The target is an alcohol dehydrogenase-like N-terminal domain-containing protein from Rotaria.

Target sequence: MPHAEKAHSVSGVRSVFNGIGSQTMFAAQTGFIPDLTAGEILVKVRLASICMSDVHTITGQRIEPTPSVLGHEAIVEVVTHRRPESDLAVGDRLTFSVADSCGQCEFCLTGLNQKCVKLFKYGHAKLNDGSGYNGCYATHIILRRGTHVVKNT

Starting binder: QELSASELLAALRKALDPDGKSIAANIFSSPNIPPEERIVIMMQFLELLGRGDDEGLDALLDEVAEKYGVDDEDFRAMVEFFRAARRQ

Co-folded model of the target and the binder:
């Protein structure tokens, strides 16, 4: 599939949260989107919500990793993907679970995915965690292979 | 079960704001604002809000409304919502 070459040429902007003590609490970071690993989905953000937890983060009432990309809820659109068993297509609009679970720990295997020992949450992760496209306050997100998505038409 | 795109977006907005504690829509999603510029405007808004710079917030919202023709009523409602949330 030629979409890997197109993904390589795609650039995005992330709103990087540096913390309330920084001279610039938010800084824009422009860069090329990295190649996807197996099971990942590159999406562009169509609509992102601003939640009370984000307000509490920017006022210091809630502690989040820094630097990071905030935002954990969005309507997104598929740019390309590496989920060959899925029915995803370029242009599909999605929602997705805020949490990505490993699918392999004792909690995941017993249906308690919210307790996953390797639980990852969009909008709550360090910039250097995985792809770095981890939050909704950005032009793009890279959804991880274990992330449950719901397709809109 | 087939839902229209409009019905899916409504269900998604309900799921994104189940308690009515967040603004479901990114009001900077106006088609008049380029995507990269929306990110910059959102960053400016969040920084001013977090630092308590109400004069800066008013100036930013006026500038965005004037430049892009965004609905001023929705901006004002959003500002008042987040100002109230900040005081909690």
């Amino acid at each position: 599939m030629p979409h890997a070459e197109k993904a390589h040429s795609v650039s995005g902007v992330r709103s990087v949260f540096n913390g309330i003590g920084s001279q610039t609490m938010f800084a824009a970071q422009t860069g090329f989107i990295p190649d996807l690993t197996a099971g990942e989905i590159l999406v562009k953000v169509r609509l992102a919500s601003i939640c009370m937890s984000d307000v509490h983060t920017i006022t210091g009432q809630r502690i989040e990793p820094t630097p990071s990309v905030l935002g954990h809820e969005a309507i997104v659109e598929v740019v390309t993907h590496r989920r060959p068993e899925s029915d995803l297509a370029v242009g599909d609009r999605l929602t997705f679970s805020v949490a990505d679970s490993c699918g392999q720990c004792e909690f995941c295997l017993t249906g308690l995915n919210q307790k996953c020992v390797k639980l990852f949450k969009y909008g709550h992760a360090k910039l250097n965690d995985g792809s770095g496209y981890n939050g909704c306050y950005a032009t793009h997100i890279i959804l991880r292979r274990g992330t449950h998505v719901v397709k809109n038409t | 079960q087939e839902l229209s795109a409009s019905e899916l977006l409504a269900a998604l907005r309900k799921a994104l704001d189940p308690d009515g504690k967040s603004i479901a829509a990114n009001i900077f999603s106006s088609p008049n604002i380029p995507p990269e510029e929306r990110i910059v405007i959102m960053m400016q808004f969040l920084e001013l809000l977090g630092r308590g710079d109400d004069e800066g917030l008013d100036a930013l919202l006026d500038e965005v409304a004037e430049k892009y023709g965004v609905d001023d009523e929705d901006f004002r409602a959003m500002v008042e919502f987040f100002r109230a949330a900040r005081r909690q």

None of these binders was made or tested, so all structures and binding effects are predictions.

## Step 1

Computed binding went down when the binder received Ile39Val and Leu46Phe, both in helix 2. Ile39 had packed against target Val13, Ser15 and Ala138, and Leu46 against target Phe26, Ile50, Ile58 and Tyr137. A phenyl ring may have crowded the latter patch, but without a reliable pose neither mutation could be singled out. The starting binder remained the reference, the best design so far.

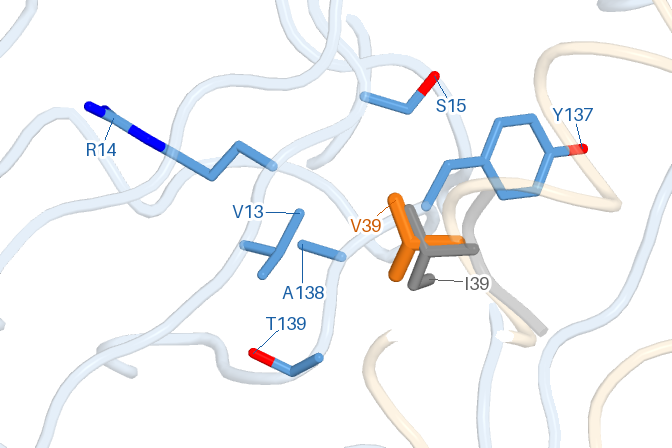
Ile39Val near target Val13, Ser15 and Ala138, with the old side chain gray, the new one orange and target residues blue. These views use one predicted model apiece and draw its polar contacts as dashes; a bond that most other predictions lack is treated as absent in the text.

## Step 2

The predicted effect of Ala25Leu with Leu49Gln was negative. Binder loop residue Ala25 had only grazed target Leu47 and Ala48, while Leu49 in helix 2 rested on target Ile58. Polar glutamine plausibly suited that hydrophobic partner less well, though the variant's placement was uncertain.

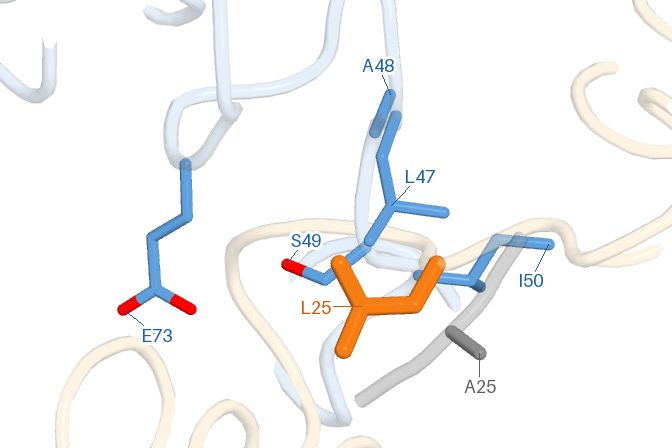
Ala25Leu overlaid on the earlier pose, near target Leu47 and Ala48.

## Step 3

Glu47Pro sent computed binding sharply down. From helix 2, the binder's glutamate had hydrogen-bonded to the backbone of target Met25 and Phe26. Proline cannot make those side-chain bonds and tends to kink helices, so either problem could have contributed. No trustworthy pose emerged.

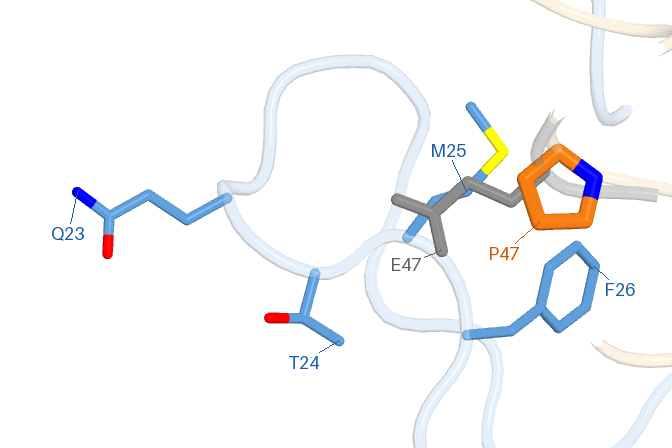
Glu47Pro beside target Thr24, Met25 and Phe26.

## Step 4

With Ala24Glu and Arg51Leu, computed binding went down. The binder's loop residue Ala24 had hardly touched target Ser49, whereas Arg51 in helix 2 donated hydrogen bonds to the backbone of target Ser22 and Gln23. Leucine's side chain has no donors, a possible explanation, although the new complex was not modelled confidently.

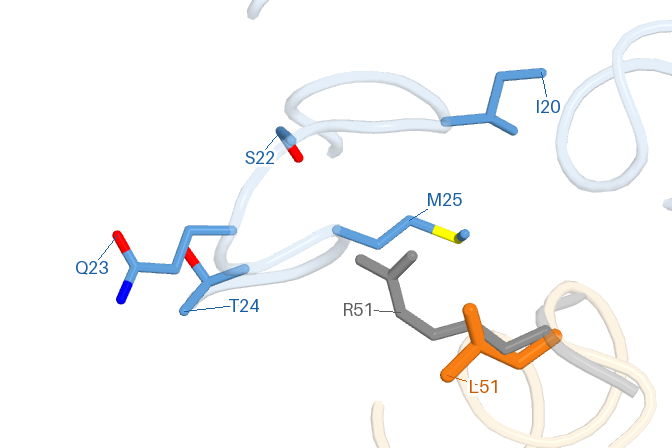
Arg51Leu near target Ser22, Gln23 and Met25.

## Step 5

Ala5Asp had a positive predicted effect and gave a new reference. The alanine in binder helix 1 had made no lasting contact. Aspartate formed salt bridges with target Arg46 and Arg93 and packed against target Leu47. Binder Leu3 also gained a backbone hydrogen bond to target Arg93, while binder Leu8 and Leu9 picked up target Ile75 and Leu47, respectively. Pairing an acid with two arginines apparently anchored this end of the helix.

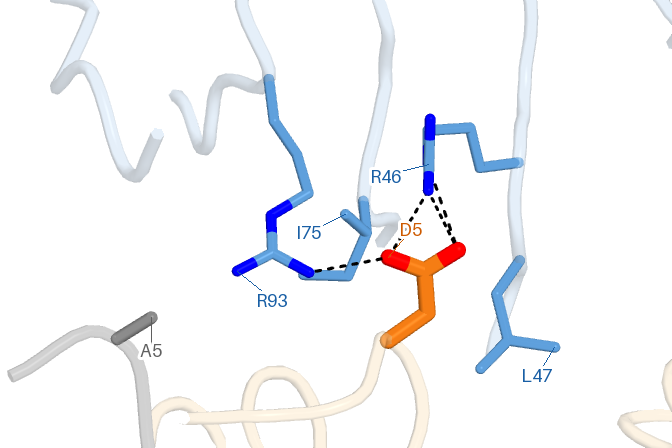
Ala5Asp with target Arg46, Leu47 and Arg93, the old binder overlaid on the new pose.

## Step 6

For Arg13Ser plus Met43Glu, the predicted effect was negative. In binder helix 1, a salt bridge to target Glu73 gave way to a serine hydrogen bond. In helix 2, Glu43 hydrogen-bonded to target Ser15 and kept methionine's packing on target Phe26 and Ala28, but lost Ala27. Either removing the ion pair or putting a charge against a largely nonpolar strand could have been costly.

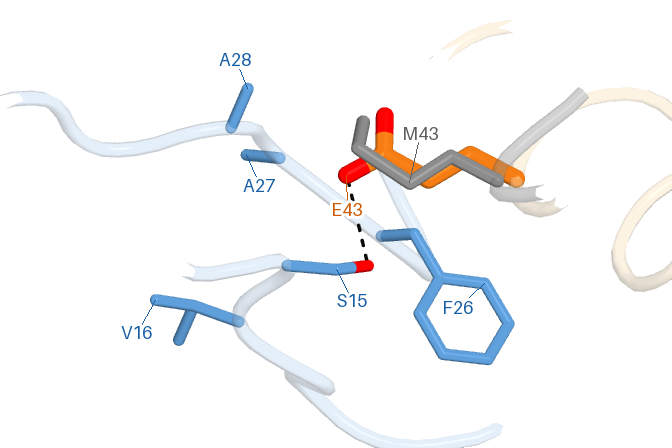
Met43Glu against target Ser15, Phe26, Ala27 and Ala28.

## Step 7

Leu12Tyr left computed binding essentially unchanged. The tyrosine in binder helix 1 kept leucine's contact with target Thr95, reached target Glu73 and hydrogen-bonded to the backbone of target Phe96. Meanwhile binder Leu9 lost target Ser49. The extra contacts brought no net benefit, and the reference stood.

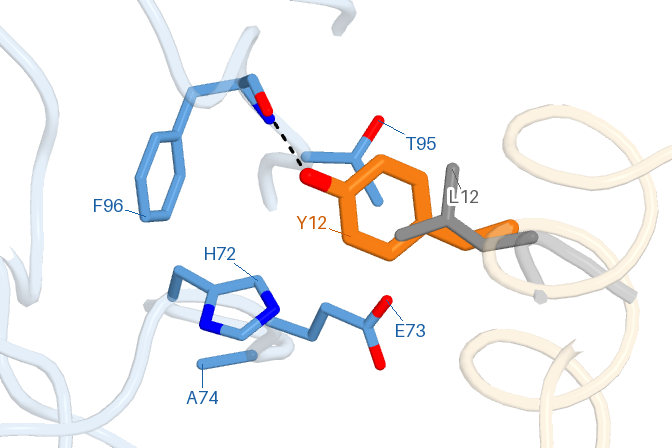
Leu12Tyr among target Glu73, Thr95 and Phe96.

## Step 8

The predicted effect of Ala24Asn was neutral. In the binder's loop, alanine had brushed target Ser49, Ile50, Cys51 and Glu73, and asparagine brushed only Ser49. There was seemingly little interaction to lose.

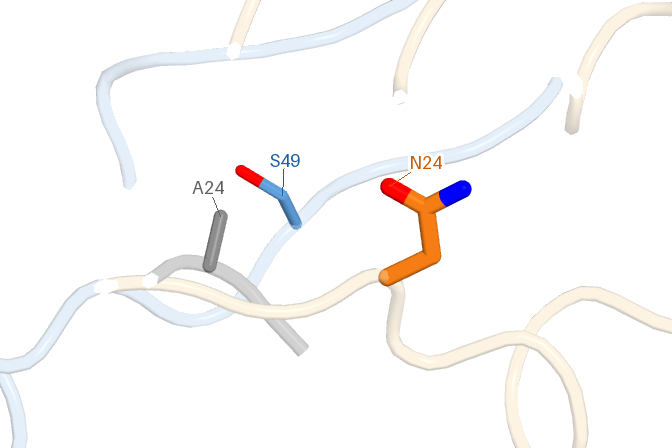
Ala24Asn near target Ser49, the old binder overlaid on the new pose.

## Step 9

Computed binding held steady with Leu3Pro. This residue, just before binder helix 1, hydrogen-bonded to target Arg93 through its backbone. Proline preserved the bond, suggesting that the side chain mattered little.

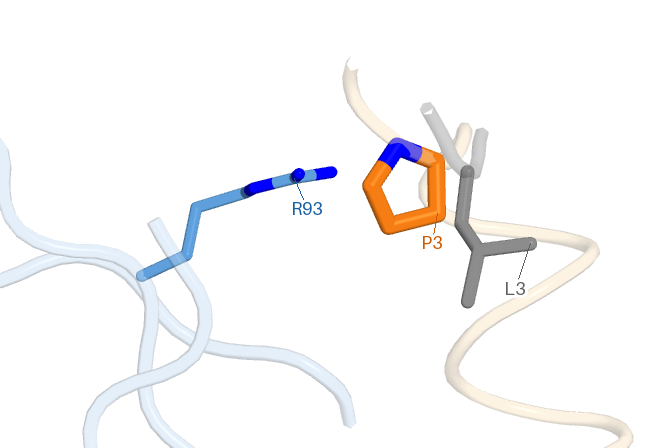
Leu3Pro next to target Arg93.

## Step 10

Ala24Glu, this time alone, made no appreciable difference to computed binding. The binder's glutamate only skimmed target Leu47, Ala48 and Ser49, and new packing elsewhere did not help overall. This pointed toward Arg51Leu as the liability in step 4, although the reference had since changed.

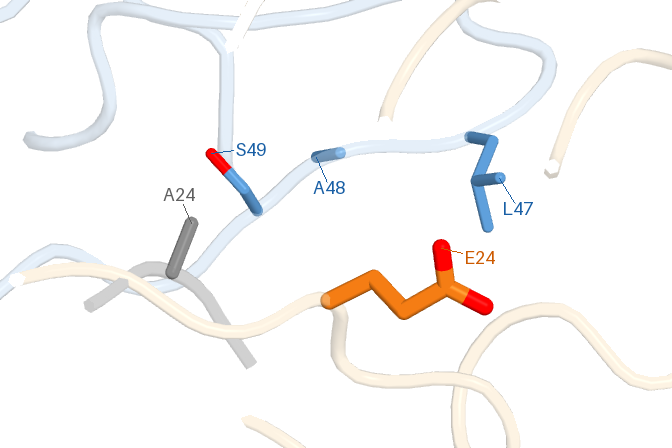
Ala24Glu near target Leu47, Ala48 and Ser49, the old binder overlaid on the new pose.

## Step 11

Asp5Gly together with Leu8Ile had a strongly negative predicted effect. Glycine gave up both salt bridges to target Arg46 and Arg93. Leu8 had packed on target Ile75, Arg93 and Asn152, but isoleucine met only target Leu47. Binder Leu3 and Leu9 lost contacts too. Helix 1 had probably lost its anchor, and both replacements are also poorer helix formers.

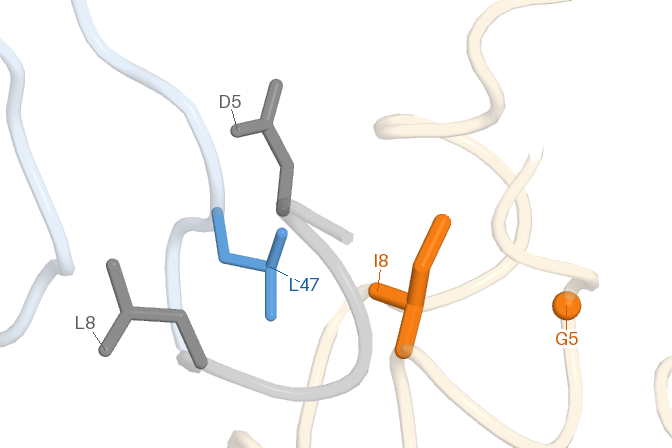
Asp5Gly and Leu8Ile with target Leu47, the old binder overlaid on the new pose.

## Step 12

Leu46Val and Arg51Ile brought computed binding down. The smaller valine retained target Phe26, Ile50 and Ile58 but no longer reached Tyr137. Isoleucine forfeited arginine's hydrogen bonds to the backbone of target Ser22 and Gln23, and binder Glu47 lost its bond to target Met25. The result echoed steps 1 and 4, without isolating either position.

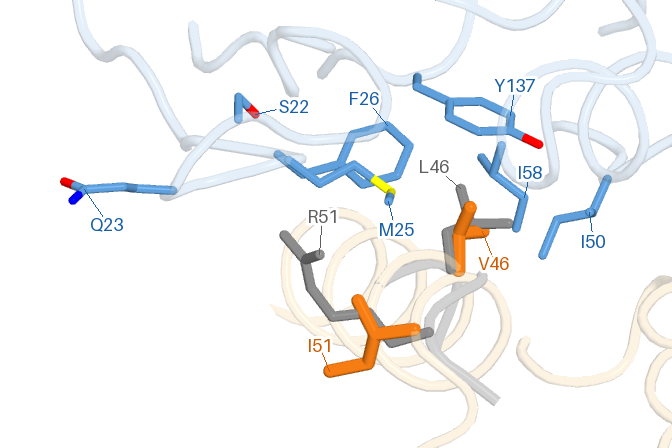
Leu46Val and Arg51Ile with target Ser22, Gln23, Phe26, Ile50, Ile58 and Tyr137.

## Step 13

Ala25Trp combined with Arg38Glu was neutral in its predicted effect. Binder residue 25 kept its backbone-to-backbone hydrogen bond with target Ile50 despite the bulky ring. In helix 2, Glu38 lost arginine's bond to the backbone of target Arg46. A new backbone bond between binder Ile27 and target Ala48 may have compensated.

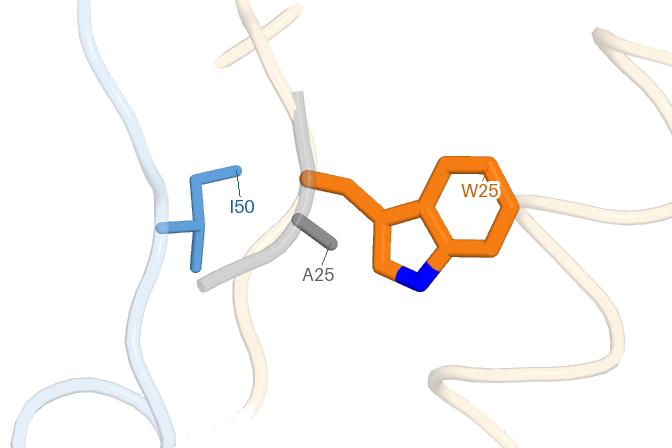
Ala25Trp beside target Ile50.

## Step 14

Computed binding went down steeply with Asp5Met and Glu47Ala, and no dependable pose remained. Methionine could not form salt bridges with target Arg46 and Arg93, nor could alanine's side chain bond to the backbone of target Met25 and Phe26. Losing two polar anchors together was the likely cause.

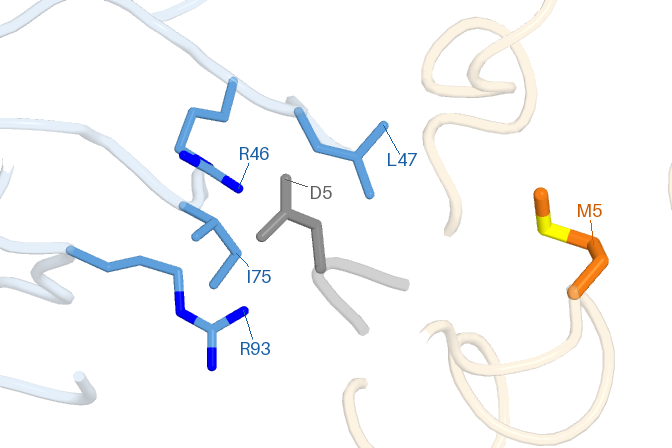
Asp5Met overlaid on the earlier pose, near target Arg46 and Arg93.

## Step 15

Leu3Met and Ala85Tyr left computed binding about level, so neither was kept. Binder Met3 maintained the backbone bond to target Arg93. In helix 4, Tyr85 extended alanine's contact with target Met52 to Val55 and His56, hydrogen-bonding to the histidine. Binder Arg86 lost target Thr59, perhaps offsetting that.

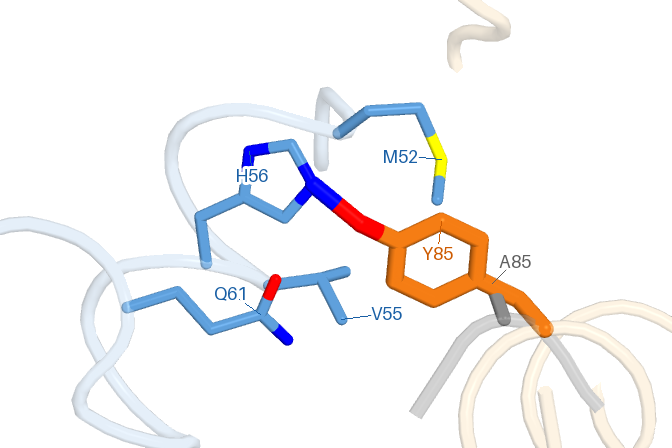
Ala85Tyr against target Met52, Val55 and His56.

## Step 16

Computed binding went up with Leu9Met and Ser29Glu, and both entered the reference. In binder helix 1, methionine retained leucine's packing on target Leu47, Ser49, Glu73, Ala74 and Ile75 and added Ala48. Loop residue Glu29 touched target Leu47 more lightly than serine had. Binder Ile23 gained packing on target Met52, and binder Ile27 a backbone bond to target Ala48. Flexible methionine may have let the loop settle better, but the credit could not be divided.

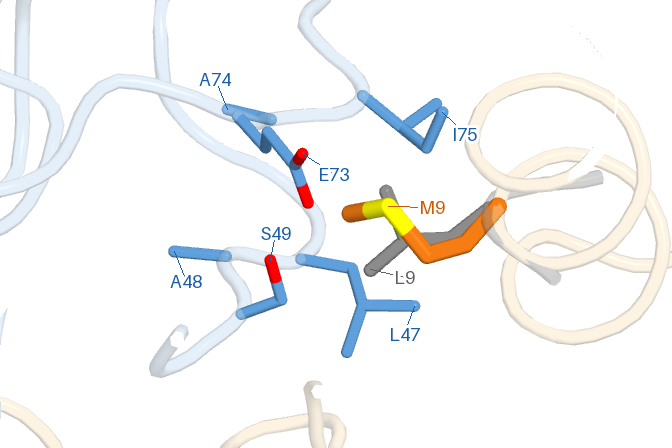
Leu9Met among target Leu47, Ala48, Ser49, Glu73, Ala74 and Ile75.

## Step 17

The predicted effect of Ile39Val with Met42Arg was positive, and the pair was kept. Valine held on to target Ser15 and Ala138, trading Val13 and Tyr137 for Thr139. Arginine kept methionine's contact with target Tyr137 and added Ile50, presumably using its long aliphatic stem. Binder Asn26 gained a hydrogen bond to target Ser49, while the Ala48 contacts gained in step 16 disappeared. Valine was evidently tolerable here, which cast more suspicion on Leu46Phe in step 1.

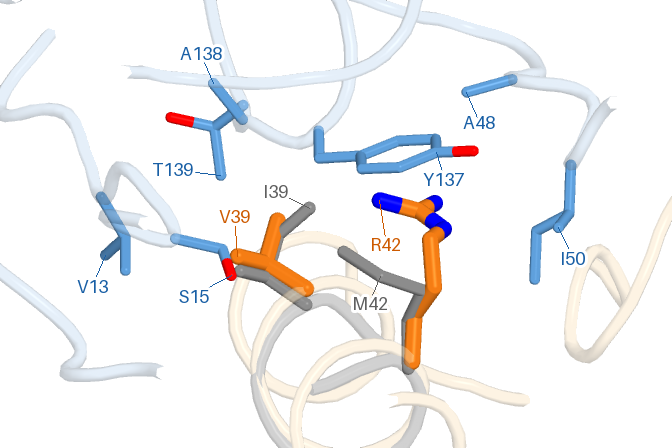
Ile39Val and Met42Arg with target Ser15, Ile50, Tyr137, Ala138 and Thr139.

## The resulting design

The best design carried Ala5Asp, Leu9Met, Ser29Glu, Ile39Val and Met42Arg. Its computed binding was far above that of the starting binder, and its interface was modelled with confidence.

Final binder: QELSDSELMAALRKALDPDGKSIAANIFESPNIPPEERVVIRMQFLELLGRGDDEGLDALLDEVAEKYGVDDEDFRAMVEFFRAARRQ

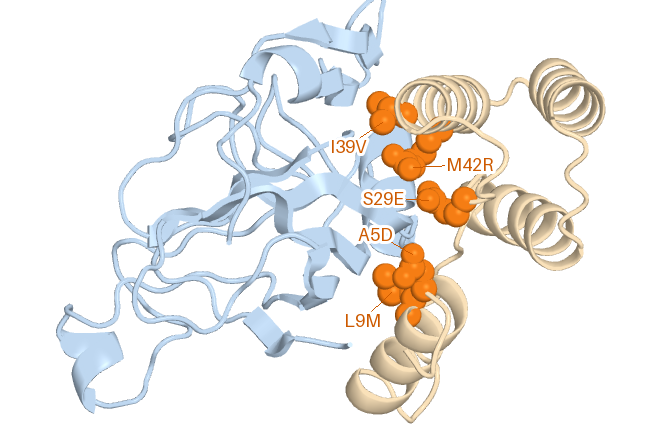
The final complex, with the target pale blue, the binder pale orange and the mutated side chains as orange spheres.

For this target, the predictions favor an acid at binder position 5, facing target Arg46 and Arg93, the only gain traced to a single mutation. Beside it, they favor nonpolar Leu8 and Met9 over target Ile75, with Arg13 paired to target Glu73.

Along binder helix 2, they favor hydrophobic side chains of moderate size: Met43 on the strand around target Phe26, Leu46 between target Phe26, Ile50, Ile58 and Tyr137, and Leu49 on target Ile58. Binder Val39 and Arg42 worked as a pair near target Tyr137 and Ala138. Binder Glu47 and Arg51 supply polar groups for the target backbone from Gln23 to Phe26.

Binder positions 3, 24 and 25 look permissive, and tyrosine at 12 or 85 added contacts without a predicted gain. The changes to avoid are removing the acids at 5 or 47, putting proline in helix 2 and, on the weaker evidence of paired mutations, resizing Leu46, making 43 or 49 polar, or making 51 hydrophobic.